# Self-Test: A Nanobody on an Acidic, Tryptophan-Rich Surface

## The two chains and the site

Target, a DUF4240 domain-containing protein: MWQLVEEAAAGAAGVEEQAKRLTELLTARTPEEVVEFARLFDEQLARANRWDLWAAAYVALGGCSDDGFDYFRSWLISLGRKAFEVALADPDALAGLGYDDEDFGDGEWLLHAAGHAYEQLTGQALPPTQTRPADTSGEPFDEDDWDGLVEQFPRLAARFDLS

Binder, the starting nanobody: DVQLVESGGGLVQPGGSLRLSCAYSGSGLYFKSVDWYRQAPGKERELVAGIRFRIGGSADSTNYADSVKGRFTISRDSAKNTVYLQMNSLKPEDTAVYYCNAKVRRGSKLYDYWGQGTQVTVSS

Both the structures and the effects described here are computed from modelled interfaces; no experiment has measured them. Residues are numbered sequentially along each chain.

The target offers three kinds of surface. Trp51 and Trp54, on a helix, lie near Phe141 in a loop and form a greasy patch. Glu143 and Asp144 make an acidic edge. Tyr58, the loop from Gly62 to Cys64, and Trp146 complete the site.

In the starting model, the binder's CDR1 places Tyr30 against Tyr58, Gly63 and Cys64, with Lys32 at the acidic edge. In CDR2, Ile55 covers the greasy patch, Arg52 and Arg54 pair with the acids, and Gly56 hydrogen-bonds to Asp66 through its backbone. In CDR3, Arg105 lies on Gly62 and Trp146, and Ser108 also touches Trp146.

Each question changes the working design, the best one so far. Try to answer before reading on.

## The CDR2 turn near Asp66

Which direction does predicted binding move with Gly57 to Ala?

Result: Nowhere; it is predicted to stay about flat, and the starting sequence remains the working design. Gly57 of the binder only grazes the target's Asp66, and Ala57 has no lasting contact at all. Ala adds one small nonpolar group, which probably has little to work with beside an acid.

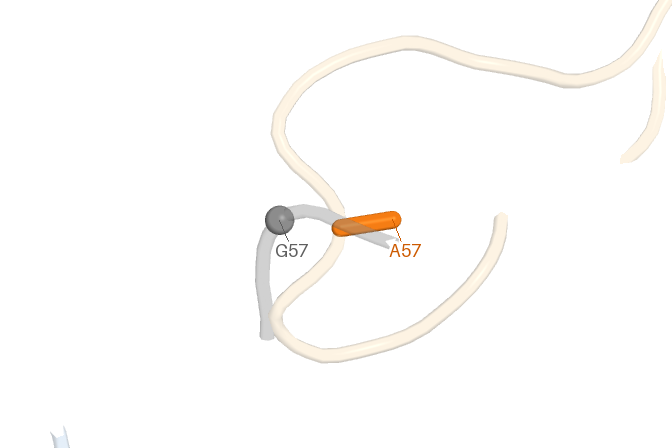
Gly57 to Ala in close-up, with the old side chain gray and the new one orange; no target residue is close enough to be drawn in blue. The close-ups each come from a single predicted structure, whose polar contacts are dashed; the discussion ignores those that don't recur across predictions.

## The Trp51 and Trp54 patch

Tell me plainly whether Ile55 to Leu helps or harms the binder's predicted binding.

Result: Helps, by prediction, and Leu55 joins the working design. Ile55 sits in CDR2 against the target's Trp51, Trp54, Phe141 and Glu143, with a backbone hydrogen bond to Glu143. Leu55 keeps the three aromatic partners and adds Ser65, but gives up the contacts with Glu143. Elsewhere, the binder's Arg105 leaves Trp146, reaches Tyr58 and forms a salt bridge with Asp144, while Gly107 gains a backbone hydrogen bond with Gly62. Leu and Ile are equally greasy, so the gain may come from the differently branched shape and the shifts around it.

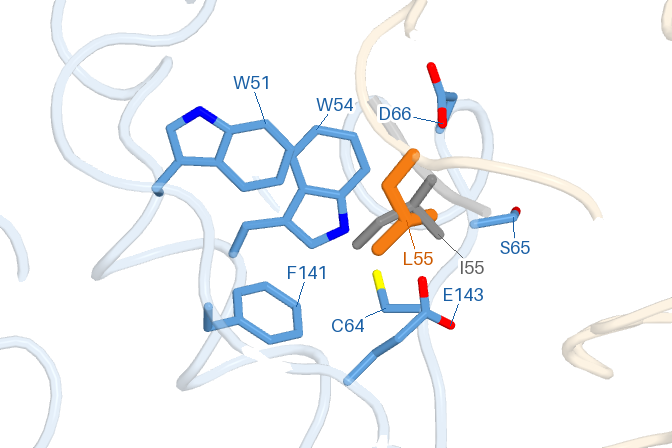
Ile55 to Leu in close-up, with target residues including Trp51, Trp54, Ser65, Phe141 and Glu143.

## Asp106 and the surface around Trp146

Sort the paired substitutions Gly28 to Arg and Ser108 to Pro into one of three bins: stronger predicted binder, weaker, or no change.

Result: Stronger binder, as predicted, and both substitutions are carried forward. Gly28, in CDR1, has no steady partner; Arg28 forms a salt bridge with the target's Asp106. In CDR3, Ser108 touches only Trp146, whereas Pro108 also reaches Leu162 and Ser163. Opposite charges and a broader nonpolar contact both plausibly help, but the two changes arrive together and cannot be ranked.

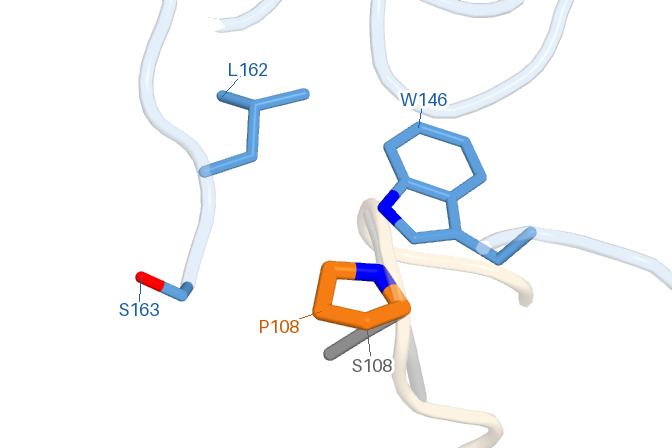
Ser108 to Pro in close-up, with Trp146, Leu162 and Ser163 of the target.

Which direction does predicted binding move with Arg28 to Gln, Gly57 to Trp and Pro108 to Arg, made together?

Result: Downward, according to the model, so the working design stays as it was. Gln28 makes only slight contact with Asp106, where Arg28 had a salt bridge. Trp57 finds the target's Pro133. Arg108 holds on to Trp146 and pairs with Asp147, but loses Leu162 and Ser163. The binder's Arg105 also gains Gly62. Uncharged Gln cannot replace Arg's charge pairing, which may contribute, though the share of each substitution is unknown.

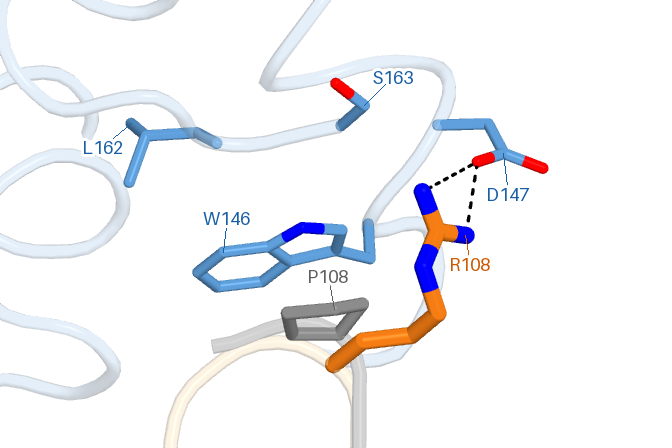
Pro108 to Arg in close-up, with Trp146, Asp147, Leu162 and Ser163 of the target.

## CDR1 and CDR2 across the helix and the acidic edge

Tell me plainly whether Gly56 to Leu helps or harms the binder's predicted binding.

Result: Harms, and by a large predicted margin; Gly56 stays in the working design. Its backbone hydrogen bond to Asp66 disappears, and the Leu56 side chain instead meets the target's Trp51 and Pro140. Tyr30 gains contact with Glu143, while Pro108 loses Leu162. A greasy side chain on greasy partners sounds favorable, so these contacts do not explain the size of the drop.

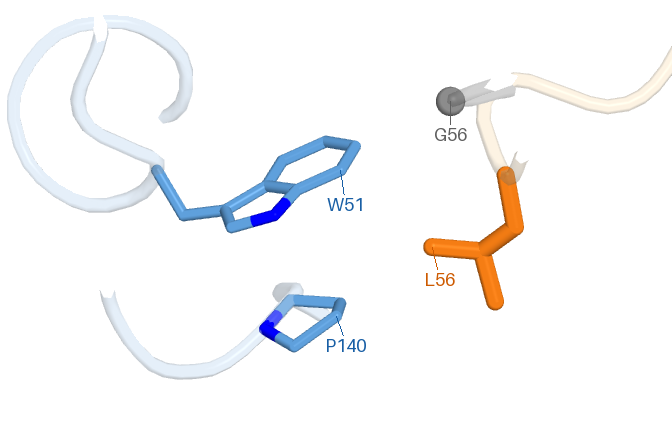
Gly56 to Leu in close-up, the old binder laid onto the new pose, with Trp51 and Pro140 of the target.

Sort the joint substitutions Tyr30 to Arg, Arg52 to Lys and Leu55 to Gly into one of three bins: stronger predicted binder, weaker, or no change.

Result: Weaker binder, with a large predicted loss, and none of the three is kept. Before the change, Tyr30 in CDR1 touches Tyr58, Gly63, Cys64 and Ser65 and hydrogen-bonds to Glu143. Leu55 covers Trp51, Trp54, Ser65 and Glu143; Arg52 has no steady contact in this version. The new model settles on no reliable placement, so the replacements' contacts are unknown. Gly has no side chain to cover the tryptophans, a likely contributor, but the three effects remain tangled.

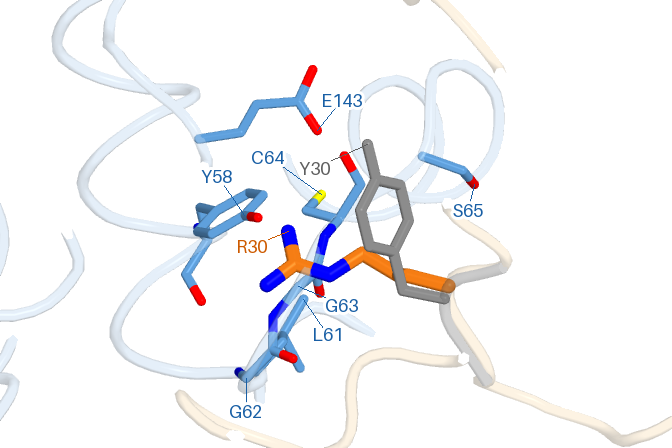
Tyr30 to Arg in close-up, the variant laid onto the earlier design's pose, with target residues including Tyr58, Gly63, Cys64, Ser65 and Glu143.

Which direction does predicted binding move with Gly57 to Ser?

Result: Nowhere; the prediction is about level, and the working design keeps Gly57. As before, Gly57 merely brushes Asp66, and Ser57 makes no lasting contact with the target. A small polar side chain that meets nothing would be expected to change little.

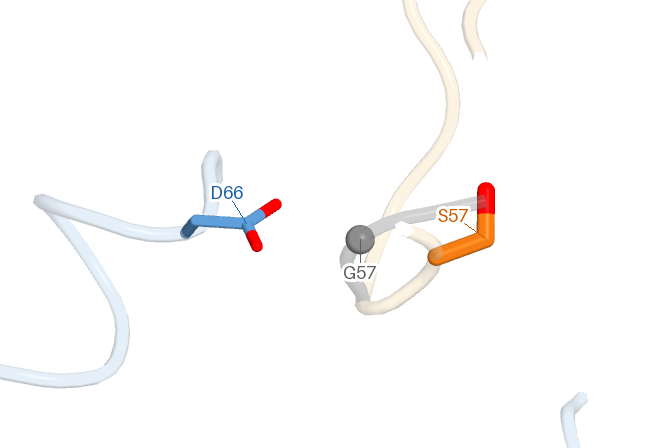
Gly57 to Ser in close-up, with Asp66 of the target.

Tell me plainly whether Lys32 to Tyr, Gly56 to Leu and Gly57 to Ser, made together, help or harm the binder's predicted binding.

Result: They help, by a large predicted margin, and all three enter the working design. Lys32 gives up salt bridges with Glu143 and Asp144, and Tyr32 only skims Asp144. Leu56 lies on Trp51 in place of Gly56's backbone hydrogen bond to Asp66; Ser57 again has no steady partner. Arg105 loses its salt bridge with Asp144, and Tyr30 loses Ser65. In return, the binder's Ser27 touches and hydrogen-bonds to Asp67, and its backbone hydrogen-bonds to Ser65.

Leu56 alone was predicted to be far worse and Ser57 alone neutral, so the benefit depends on the company they keep, on Tyr32, or on both. The contacts do not settle which.

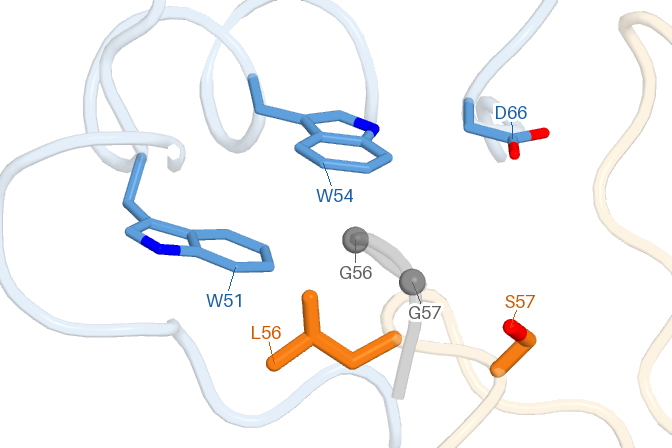
Gly56 to Leu and Gly57 to Ser in close-up, with Trp51, Trp54 and Asp66 of the target.

## The Tyr58, Gly62 and Trp146 surface under CDR3

Sort the joint substitutions Arg54 to Lys, Arg105 to Tyr and Gly107 to Val into one of three bins: stronger predicted binder, weaker, or no change.

Result: Weaker binder, by a large predicted step, so the working design is unchanged. In it, Arg54 pairs with Asp144, and Arg105 hydrogen-bonds to Tyr58 while touching Tyr58, Gly62, Gly63 and Trp146. Gly107 shares a backbone hydrogen bond with Gly62. The altered binder has no dependable modelled position. Tyr lacks Arg's positive charge, which may matter on this acidic surface, but no single substitution can be blamed.

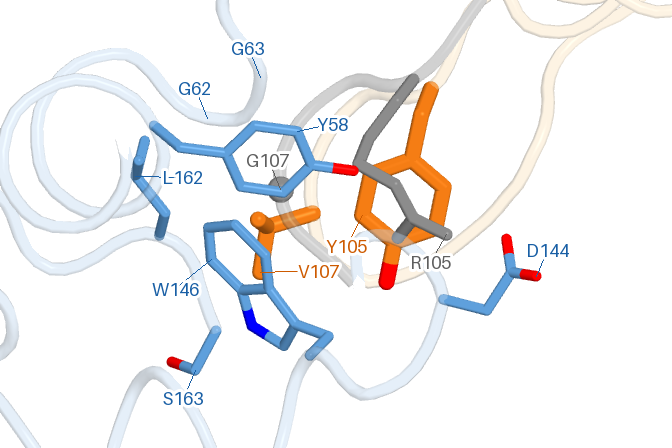
Arg105 to Tyr and Gly107 to Val in close-up, the variant laid onto the earlier design's pose, with target residues including Tyr58, Gly62, Gly63 and Trp146.

Which direction does predicted binding move with Arg52 to Met, Leu56 to Ala and Arg105 to His, made together?

Result: Downward, and far, in the prediction; all three original residues stay. Arg52 had a salt bridge with Asp144, Leu56 lay on Trp51, and Arg105 held Tyr58, the glycine loop and Trp146. No trustworthy pose replaces that arrangement. Met cannot pair with an acid, and Ala offers Trp51 less greasy surface than Leu; either could contribute, as could His105.

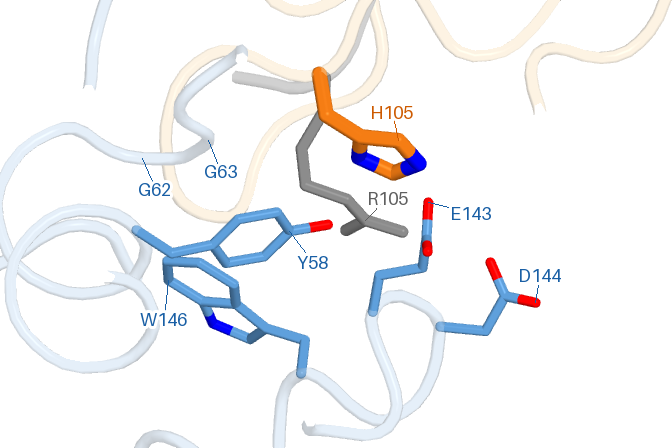
Arg105 to His in close-up, the variant laid onto the earlier design's pose, with target residues including Tyr58, Gly62, Gly63 and Trp146.

Tell me plainly whether Arg105 to Phe helps or harms the binder's predicted binding.

Result: Harms, with a large predicted loss, and Arg105 remains. This time the substitution stands alone, so the loss belongs to position 105. Phe is aromatic and might seem suited to Tyr58 and Trp146, yet the model cannot place the binder with confidence. Phe has neither Arg's charge nor its capacity to hydrogen-bond with Tyr58, a likely part of the reason.

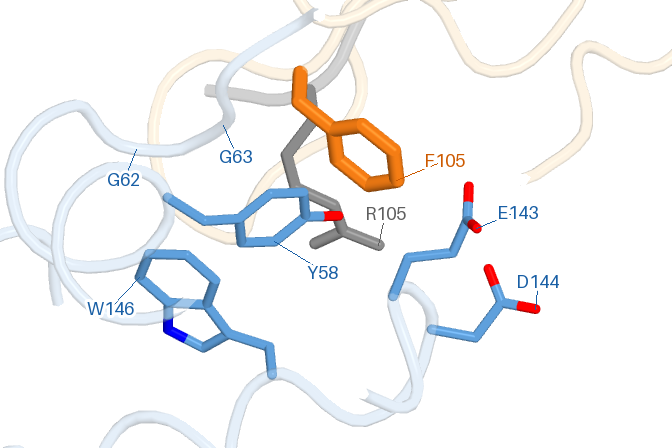
Arg105 to Phe in close-up, the variant laid onto the earlier design's pose, with target residues including Tyr58, Gly62, Gly63 and Trp146.

Sort the joint substitutions Arg52 to Lys, Arg54 to Pro and Arg105 to Val into one of three bins: stronger predicted binder, weaker, or no change.

Result: Weaker binder, again by a large predicted amount, and the three arginines stay. Arg52 and Arg54 both pair with Asp144, while Arg105 spans Tyr58, Gly62, Gly63 and Trp146. The variant's placement is too uncertain to read contacts from. Pro and Val carry no charge, so lost attraction to the acidic edge is a reasonable inference, without dividing the blame.

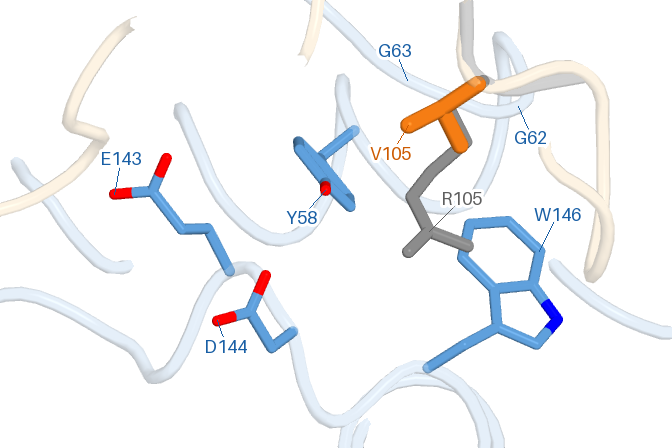
Arg105 to Val in close-up, the variant laid onto the earlier design's pose, with target residues including Tyr58, Gly62, Gly63 and Trp146.

## From Asp67 to the acidic edge, under CDR1 and CDR2

Which direction does predicted binding move with Ser27 to Ile and Arg54 to Leu, made together?

Result: Downward, by a wide predicted margin, and neither is adopted. Ser27 hydrogen-bonds to Asp67 and, through its backbone, to Ser65; Arg54 pairs with Asp144. The changed binder's modelled position is unreliable. Both replacements put greasy side chains where the partners are acidic, a plausible mismatch, though the two are not separated.

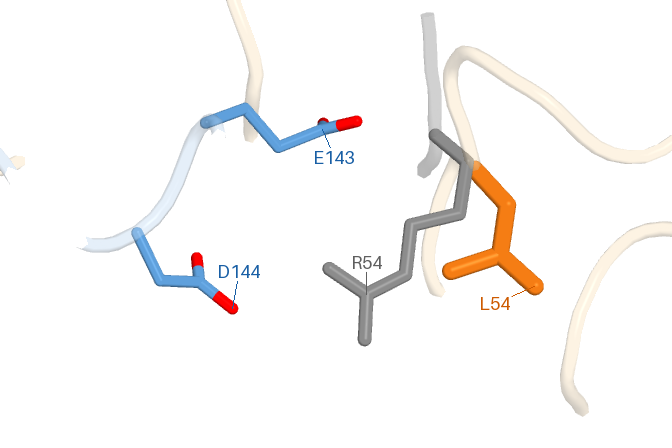
Arg54 to Leu in close-up, the variant laid onto the earlier design's pose, with Glu143 and Asp144 of the target.

Tell me plainly whether Phe53 to Val and Arg105 to Phe, made together, help or harm the binder's predicted binding.

Result: They harm it, and the predicted loss is large; the working design holds. Phe53, in CDR2, has only a passing contact with Glu143, whereas Arg105 carries the broad contact around Tyr58 and Trp146. The model again gives no firm pose. Arg105 to Phe was already far worse alone, so this result says little about Val53.

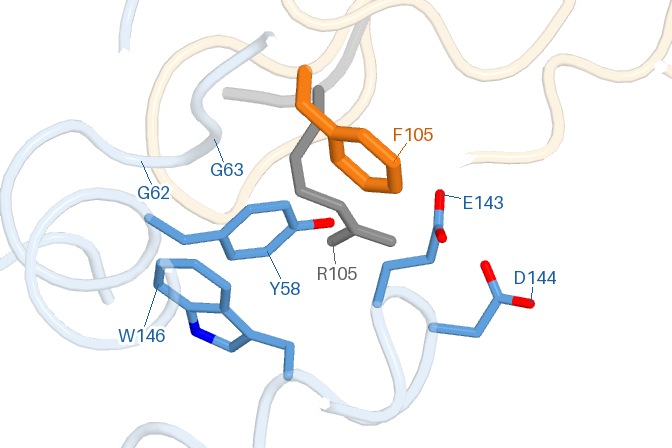
Arg105 to Phe in close-up, the variant laid onto the earlier design's pose, with target residues including Tyr58, Gly62, Gly63 and Trp146.

Sort the paired substitutions Leu29 to Asn and Arg54 to Gln into one of three bins: stronger predicted binder, weaker, or no change.

Result: Weaker binder, by a large predicted margin, so both originals remain. Here the new contacts can be read. Leu29 touched Ser65 lightly; Asn29 has no steady partner. Gln54 loses the salt bridge with Asp144 and just grazes Glu143. Ser27 loses its contacts with Ser65 and Asp67. Tyr30 gains Ser65, Arg52 gains a salt bridge with Glu143, and Leu55 gains Tyr58, evidently without making up the loss. Gln's lack of charge probably contributes, but Asn29 may too.

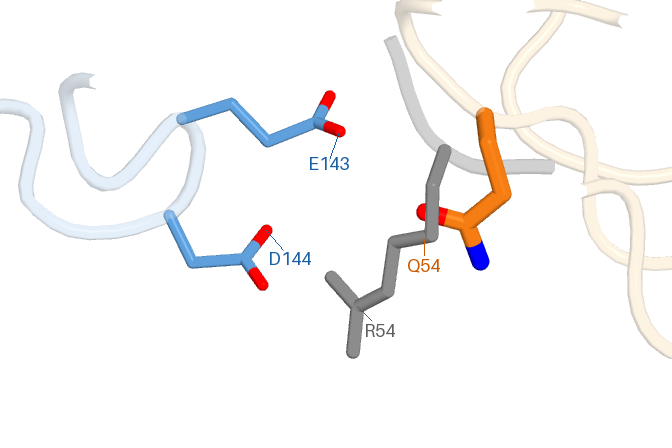
Arg54 to Gln in close-up, with Glu143 and Asp144 of the target.

Which direction does predicted binding move with Arg28 to Leu, Tyr30 to Asn and Leu55 to Ile, made together?

Result: Downward, with a large predicted loss, and the working design stands. Arg28 pairs with Asp106, touches Tyr71 and hydrogen-bonds to Ser65 through its backbone. Tyr30 meets Tyr58, Gly63 and Glu143, and Leu55 covers Trp51, Trp54 and Phe141. The variant yields no pose worth interpreting. Leu cannot pair with Asp106, and Asn lacks Tyr's aromatic ring; both may matter, but the shares are unresolved.

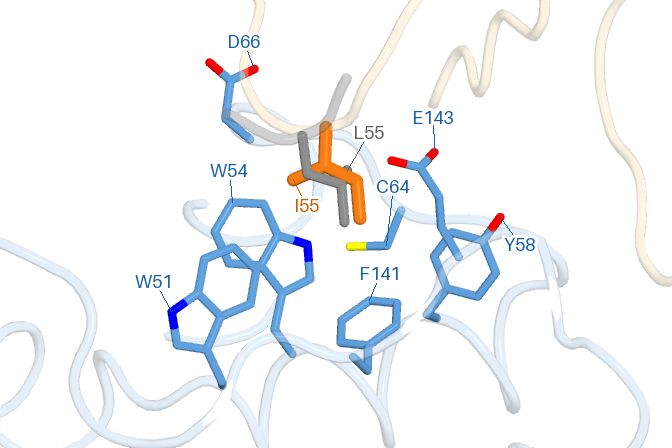
Leu55 to Ile in close-up, with target residues including Trp51, Trp54, Phe141 and Glu143.

## The finished interface

The overall best is the design that gained Tyr32, Leu56 and Ser57 on top of Arg28, Leu55 and Pro108. It is predicted to bind far better than the start.

Final binder: DVQLVESGGGLVQPGGSLRLSCAYSGSRLYFYSVDWYRQAPGKERELVAGIRFRLLSSADSTNYADSVKGRFTISRDSAKNTVYLQMNSLKPEDTAVYYCNAKVRRGPKLYDYWGQGTQVTVSS

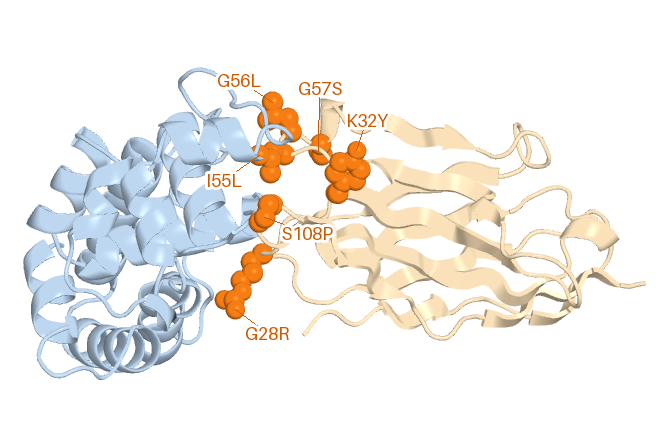
The whole final complex, with the target pale blue, the binder pale orange, and the side chains that differ from the start shown as orange spheres.

## What this target wants from a binder

The predictions favor a greasy center ringed by positive charge. At position 55, Leu suits Trp51, Trp54 and Phe141 and is predicted to beat Ile in the one direct comparison. Position 105 has the clearest demand: keep Arg, since Phe alone is far worse, and Tyr, His and Val appear only in groups that fail by prediction.

Arg at 52 and 54 faces the acidic edge. Replacements there, even Lys, all come in far weaker groups, so keeping Arg is the cautious choice, not an isolated finding. Arg28 opposite Asp106 and Pro108 beside Trp146 are favored as a pair. Tyr30 and Ser27 also look worth keeping, on similarly shared evidence.

Position 56 depends on context: Leu is predicted to hurt alone but belongs to the best combination, with Tyr32 and Ser57. Position 57 tolerates Ala or Ser with little change and offers little to gain on its own.

Avoid uncharged side chains opposite the acids, and avoid judging a substitution only by the contacts it adds.